Tuning a minibinder for a Mesorhizobium phosphoribosyltransferase domain protein

The target is a phosphoribosyltransferase domain-containing protein from Mesorhizobium sp.

Target sequence: MLISHGSHIRGISSCKKGDALVQRIPSITSKGEQRLLLDRRAIPLLAGKRVVVVDDVVASGSSLKGSVELVRNAGAEVVGIGVIFTEARDWQETLGPDRALIHSLAHIPQFTPGKDGWKPIPETFL

Starting minibinder sequence: MKLKMSKEEARRFKAEARRFVSKFSDVLSEEEEEEFERWLERKAAKQVAKIFEEYGLESFEKAFGKFYGKNSKRGRELLLRLLEILRQ

Modelled complex:
């Protein structure tokens, strides 16, 4: 997870490549578990804050759901989620009510190979 | 491996990033908005370039142009501007 790609003291820690303030965390699953972790230095900064979570792309939504839960467990209120792309539709069910927090620059479908290159899968448009 | 933006492309991207970030202006400080804009400039260009490299520009434009033209004039316009910024 990228919990804070924006920075503000009141809700998001700055997170850059190689930055130790907030650690990227994949979702937890029963089959291929990775634990979601926050950098210990980020937890005190989150308590009582209003947070915007940012990420590159949301597709399944599992990683982002785990990140939101982790930020809330640290005592923050997640007031928005900014992503570059929403991909396909699975994230809507995965996030449930939290999907209303999603703001994106654009939406992309999933693609399948075709005779003239890649074809979008129509069911994966919004 | 990275596509580099021209000065004009970077300027257009900065304007689009600023518009997007303004949606969070009631929560973010001015400094936080600026950092979010810088992050978007870096990440969004890379993500669009990766999609273009993977699927080809024609497939990508067709998918976005057709769909967003039906449901969202703004979504289609933003996507086409991002694609324009990445083309030289």
């Amino acid at each position: 997870m990228l919990i804070s790609h924006g920075s503000h003291i009141r809700g998001i820690s700055s997170c850059k490549k190689g930055d130790a303030l907030v650690q990227r965390i994949p979702s937890i699953t029963s089959k291929g578990e990775q634990r979601l972790l926050l950098d210990r230095r980020a937890i005190p900064l989150l308590a009582g804050k209003r947070v915007v979570v940012v990420d590159d792309v949301v597709a399944s939504g599992s990683s982002l759901k785990g990140s939101v839960e982790l930020v809330r467990n640290a005592g923050a209120e997640v007031v928005g989620i900014g992503v570059i792309f929403t991909e396909a539709r699975d994230w809507q069910e995965t996030l449930g009510p939290d999907r209303a927090l999603i703001h994106s620059l654009a939406h992309i479908p999933q693609f399948t190979p075709g005779k003239d290159g890649w074809k979008p899968i129509p069911e994966t448009f919004l | 491996m990275k596509l580099k933006m021209s000065k004009e492309e970077a300027r257009r991207f900065k304007a689009e990033a600023r518009r997007f970030v303004s949606k969070f202006s009631d929560v973010l400080s001015e400094e936080e908005e600026e950092e979010f804009e810088r992050w978007l400039e870096r990440k969004a260009a890379k993500q669009v370039a990766k999609i273009f490299e993977e699927y080809g520009l024609e497939s990508f434009e067709k998918a976005f142009g057709k769909f967003y033209g039906k449901n969202s004039k703004r979504g289609r316009e933003l996507l086409l501007r991002l694609l324009e910024i990445l083309r030289q």

All structures and binding effects described here are computed predictions, not measurements.

What happens when the starting binder takes V27I, Y55F and A63P? Binding is predicted to weaken greatly, so the starting design remains the current lead. Its V27 rests against target R50, V52 and V79, Y55 against target F111 and W118, and A63 against target F111 and P120. The variant has no reliable placement, so its contacts are unknown. Proline tends to disrupt helices, making A63P in helix 3 a plausible cause.

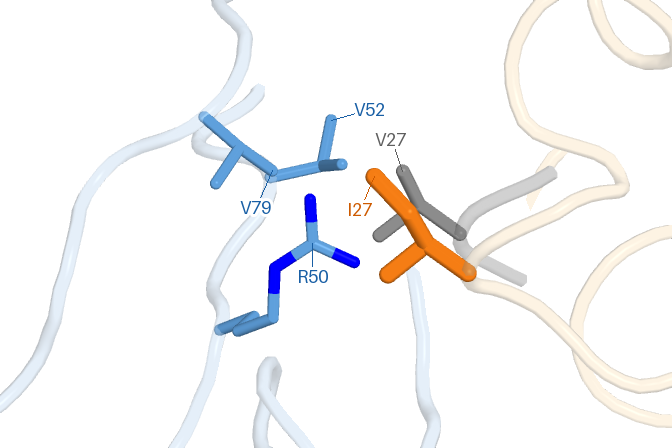
V27I overlaid on the earlier pose near target R50, V52 and V79, with the old side chain gray, the new one orange and target residues blue. Here and below, any dashes link polar atoms that lie close in one sampled model; a bond that most other predictions lack is treated as absent in the text.

How does the binder fare with Y55E, F60Y and A63V? This round is predicted to weaken binding sharply and is dropped. Glutamate replaces the binder ring lying against target F111 and W118, while F60, beside target I108, gains a hydroxyl and A63 gains bulk. Polar groups may suit this greasy patch poorly, although no trustworthy complex emerges to check that.

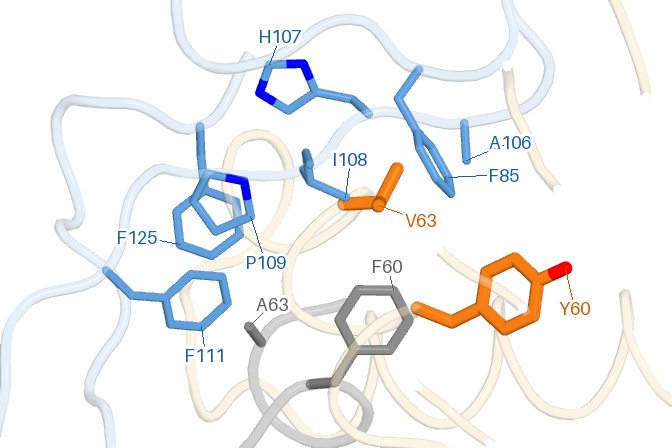
A63V and F60Y overlaid on the earlier pose near target I108, P109 and F111.

What do W39Y, K43L and Y68D do together? They are predicted to weaken binding, and the lead stands. Binder W39, in helix 2, spans target V54, D55, D56 and I84, whereas the smaller tyrosine keeps only V54. L43 remains as peripheral as the lysine was, and D68 gives up a hydrogen bond to the backbone of target H107. Reduced coverage at position 39 is a likely cost.

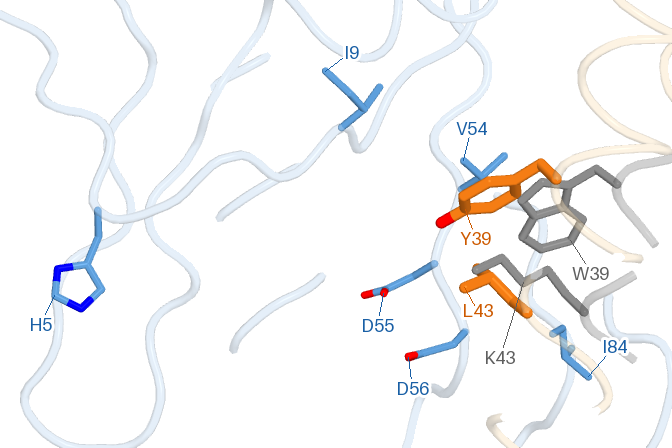
W39Y and K43L beside target V54, D55, D56 and I84.

What about E32D, L40F and L78Y? Predicted binding is far weaker, so none is kept. In the lead, E32 has no lasting partner, L40 grazes target I84 and L105, and L78 leans on that same L105. Replacing both leucines with aromatic rings could crowd the area, but the variant's position is too uncertain to tell.

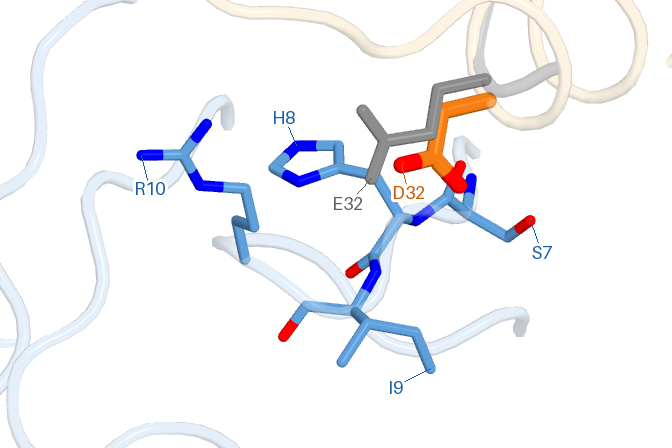
E32D overlaid on the earlier pose near target S7, H8, I9 and R10.

Where do K23V, F64Y and Y68L take the design? Binding is predicted to stay about the same, and the lead is retained. Binder V23 settles against target H103, which the lysine only brushed. L68 loses the hydrogen bond to the backbone of target H107, but Y64 supplies one while staying against target I108 and P109. The gains and losses may simply cancel.

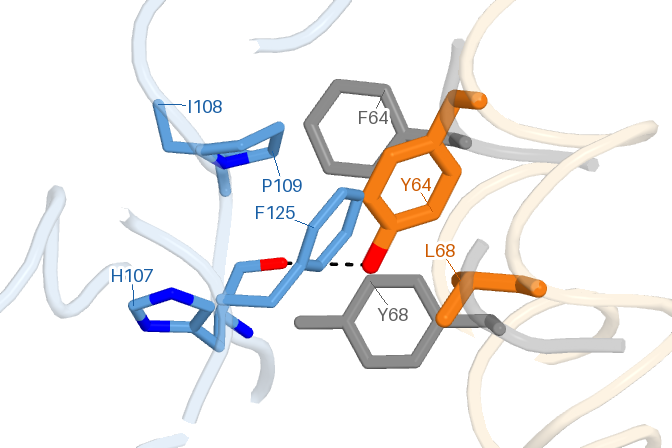
F64Y and Y68L near target H107, I108 and P109, with the old binder overlaid on the new pose.

What follows from W39N, A44W and V48T? They are predicted to weaken binding severely and are discarded. Asparagine abandons W39's broad footprint and only skims target R24, and the binder shifts. W44 extends from target I84 to F85 and L105, T48 keeps its contact with target F85, and binder K43 gains a salt bridge to target D56. These additions apparently cannot offset the other changes.

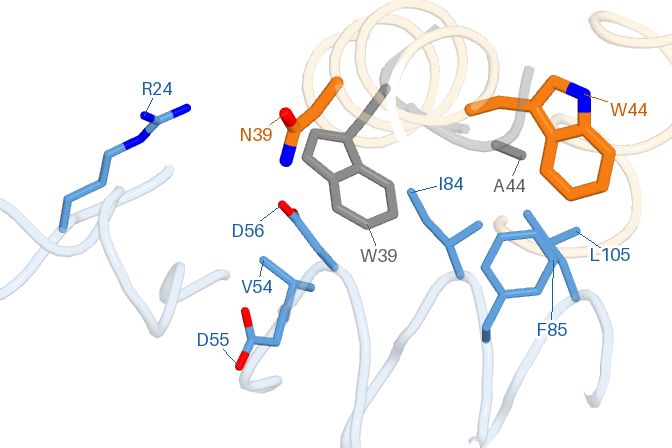
W39N and A44W with target R24, D56, I84, F85 and L105.

How do W39R, F64Y and F67I compare with the current lead? Much weaker binding is predicted, so the lead holds. Binder R39 forms a salt bridge with target D56 and a hydrogen bond with target S4, but loses tryptophan's nonpolar contacts. Y64 bonds to the backbone of target H107 while leaving I108 and P109, and I67 stays on target F125. New polar bonds seem a poor trade for hydrophobic packing here.

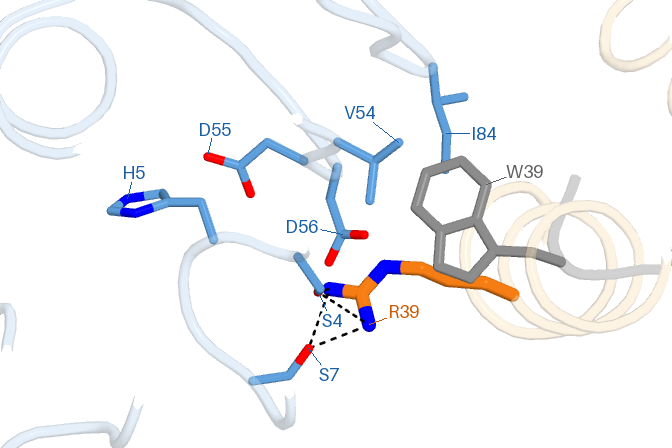
W39R among target S4, V54, D56 and I84.

What is the effect of F24Y, E35N and I51V? The set is predicted to weaken binding greatly and is left behind. Binder Y24 still lies against target V52 and G80 and now hydrogen bonds to target H103. N35 loses a faint contact with target K16. Shortening I51 removes its snug fit against target F85 and I108, which may matter, as may adding a hydroxyl to the largely nonpolar surroundings of position 24.

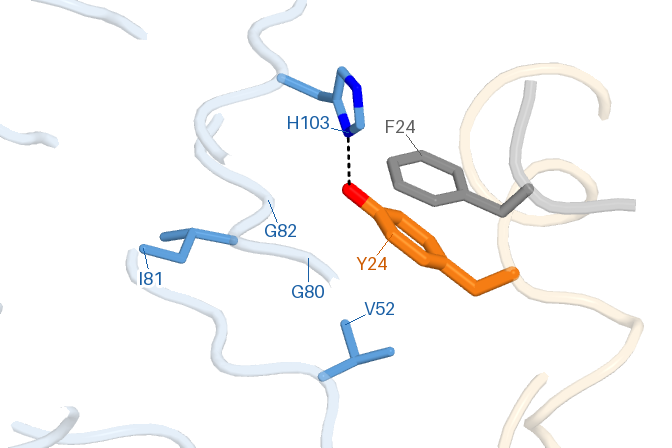
F24Y beside target V52, G80 and H103.

And F24H, E35Q and W39K? Predicted binding weakens drastically, leaving the lead unchanged. Binder F24 normally covers target V52, G80 and H103, and W39 reaches target V54 and I84. Both become more polar, plausibly undermining two hydrophobic anchors at once, though there is no dependable bound structure to inspect.

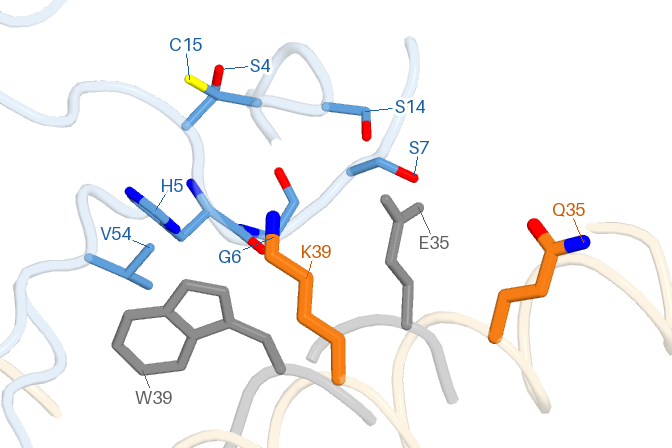
W39K and E35Q overlaid on the earlier pose near target S4, S7 and V54.

What comes of V27W, L28Y and Q47W? These mutations are predicted to weaken binding by a wide margin and are not adopted. The binder's loop residues V27 and L28 both meet target V52, while Q47 hydrogen bonds to target D56 and lies along V57 and F85. Large rings may not fit these spaces, but the variant cannot be placed with any certainty.

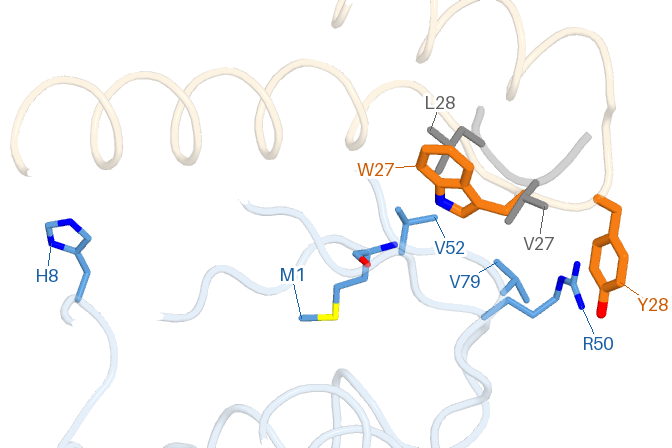
V27W and L28Y near target M1, R50, V52 and V79.

How does the design respond to E54K, F67Q and K70R? Binding is predicted to strengthen, and this variant becomes the current lead. The mutated sites explain little: K54 loses a backbone hydrogen bond to target W118, Q67 stays against target F125, and R70 just reaches target L126. Elsewhere, binder W39 gains a hydrogen bond to target S7 and contact with I9, and binder L40 closes onto target I84. The benefit may therefore be indirect.

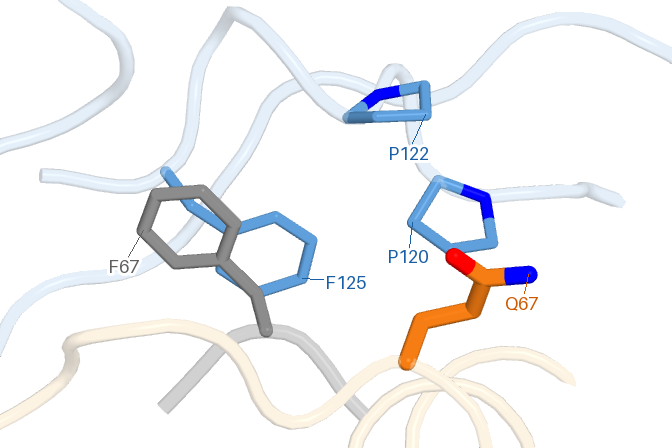
F67Q near target P120, P122 and F125, with the old binder overlaid on the new pose.

What do F20Y, D26P and S59T do to this lead? They are predicted to weaken binding substantially and are rejected. Binder F20 sits against target G82, H103, S104 and L105, D26 brushes target R50, and S59 bonds to the backbone of target W118. A buried hydroxyl or a stiffened loop could be responsible, but without a reliable complex the cause stays open.

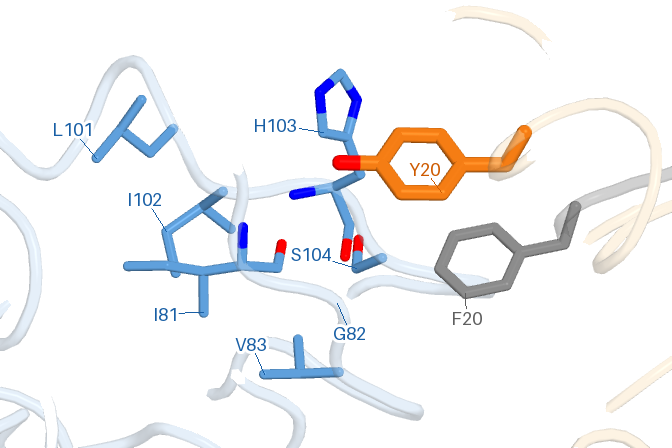
F20Y overlaid on the earlier pose near target G82, H103 and S104.

What changes with K43I, A44Y and Y55I? The prediction is weaker binding, so the lead stays. Binder I43 and Y44 both engage target I84 more fully, Y44 also reaches target F85, and I55 keeps the tyrosine's partners, target F111 and W118. The contacts do not explain the decline, although isoleucine may match those aromatic faces less well than a flat ring.

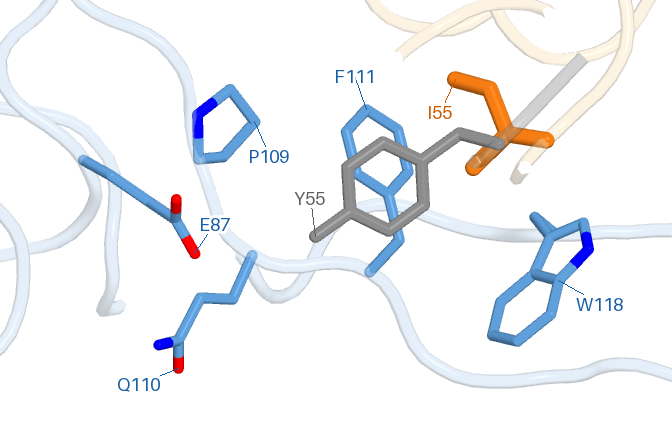
Y55I beside target F111 and W118.

How about K23R, F24D and F64Y? This combination is predicted to weaken binding severely and is set aside. In the lead, K23 and F64 make only glancing contacts, whereas F24 nestles against target V52, I81 and H103. No convincing arrangement emerges for the variant. Since F64Y also appeared in a neutral round, suspicion falls on placing a short, charged aspartate in F24's hydrophobic site.

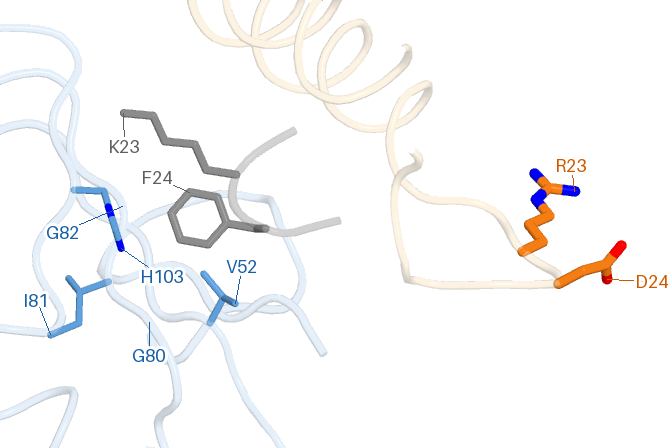
F24D and K23R overlaid on the earlier pose near target V52, I81 and H103.

What results from A44L, F64M and Y68D? Together they are predicted to strengthen binding, and all three enter the lead. Binder L44 reaches target F85, where alanine only grazed target I84, and flexible M64 settles on target P109. Position 68 has no stable partner before or after. The added nonpolar contact may outweigh the loss of binder S59's hydrogen bond to target W118 and binder L78's contact with target L105.

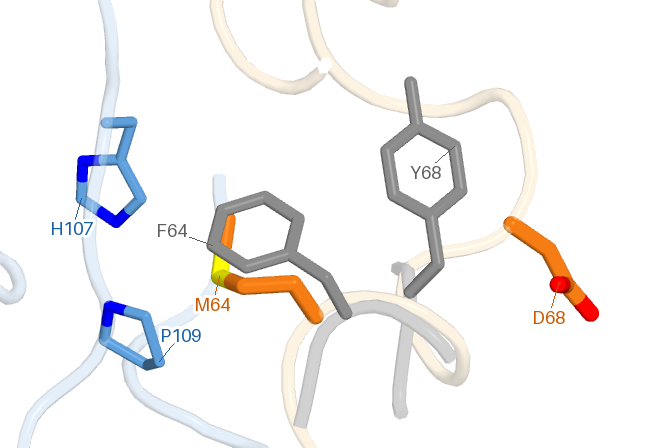
F64M and Y68D near target H107 and P109.

Where do Q47L, I51Y and R76Q leave things? Stronger binding is predicted, making this the current lead. Binder L47 gives up the hydrogen bond to target D56 but stays against it, V57 and F85, and adds I84. Y51 keeps target F85, reaches I108 and hydrogen bonds to E87, using both its ring and its hydroxyl. Q76, replacing an unengaged arginine, rests on target A106 and bonds to the backbone of H107. Farther off, binder E35 gains a salt bridge to target R10. No single mutation can take the credit.

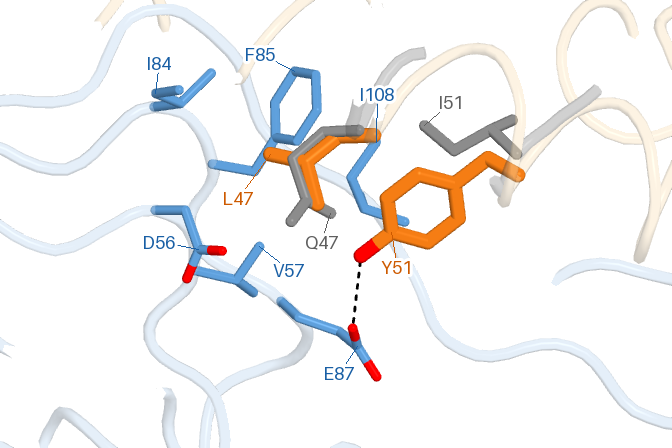
Q47L and I51Y with target D56, I84, F85, E87 and I108.

What happens with F36Y, K43R and G75D? They are predicted to weaken binding and are not carried forward. Binder Y36 keeps target L2 and V54, R43 forms a salt bridge with target D56, and D75 meets target L105. However, binder E35 loses its bridge to target R10. That loss, or placing a hydroxyl and a charge against nonpolar side chains, could account for the result.

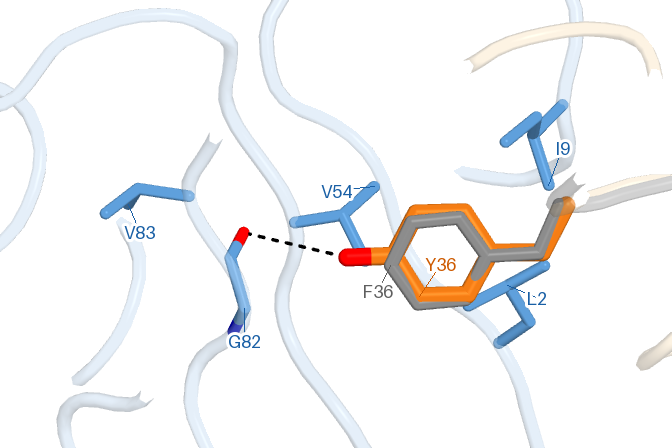
F36Y beside target L2, I9 and V54.

How do W39F, S59D and Q76R play out? Predicted binding weakens, and the lead is unchanged. Binder F39 still covers target D55 and D56, but trades I84 for V54 and lacks the ring NH that can bond to target S7. Returning to R76 removes the bond to the backbone of target H107. Binder Q67 picks up that backbone and D59 bonds to that of target W118, apparently without making up the difference.

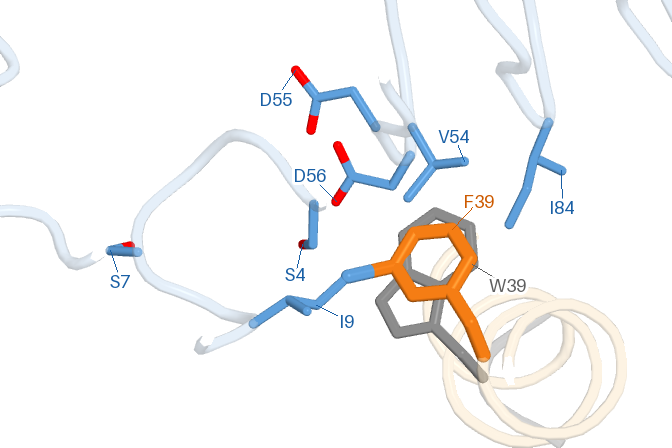
W39F among target S7, V54, D55, D56 and I84.

What do Y51V, Q67S and N71I bring? They are predicted to weaken binding greatly, so none is taken up. Binder V51 scarcely reaches target F85 and loses both I108 and the hydrogen bond to E87. S67 stays on target F125 and I71 meets target H107, but the binder shifts, and its V27 leaves target R50 and V52. Both rounds with valine at position 51 fare badly, suggesting that it is too short.

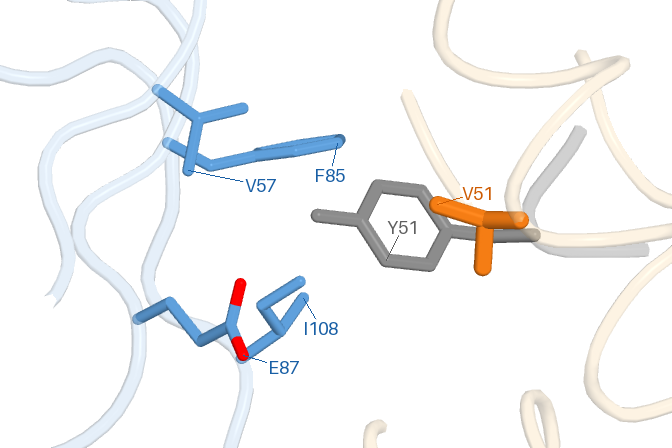
Y51V near target V57, F85, E87 and I108.

The best design overall carries A44L, Q47L, I51Y, E54K, F64M, F67Q, Y68D, K70R and R76Q. It is predicted to bind far more strongly than the start, with a confidently modelled interface.

Final sequence: MKLKMSKEEARRFKAEARRFVSKFSDVLSEEEEEEFERWLERKLAKLVAKYFEKYGLESFEKAMGKQDGRNSKRGQELLLRLLEILRQ

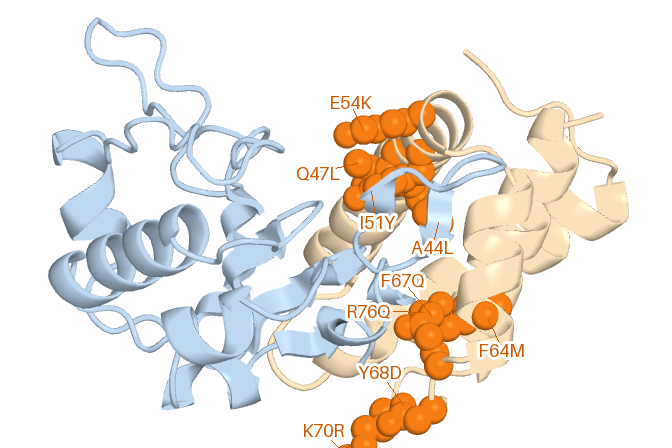
The final complex, with the target pale blue, the binder pale orange and side chains that differ from the start as orange spheres.

Because the mutations came in groups, the preferences of individual positions are inferences. The predictions favor broad hydrophobic coverage of the target's strands: binder F20 and F24 around target H103, modest aliphatic residues at 27 and 28 against target V52, leucines at 44 and 47 over target I84 and F85, and Y55 against target F111 and W118. They also favor side chains that combine packing with a hydrogen bond, namely W39 with target S7, Y51 with target E87 and Q76 with the backbone of target H107. Binder E32 and E35 complement the charge of target R10.

The same predictions argue against replacing W39, making positions 20 or 24 more polar, shrinking 51, putting large rings at 27 and 28, or introducing proline at 63. An extra salt bridge to target D56 never accompanies an improvement, so the favored approach is to preserve the nonpolar fit and add polar bonds where they leave it intact.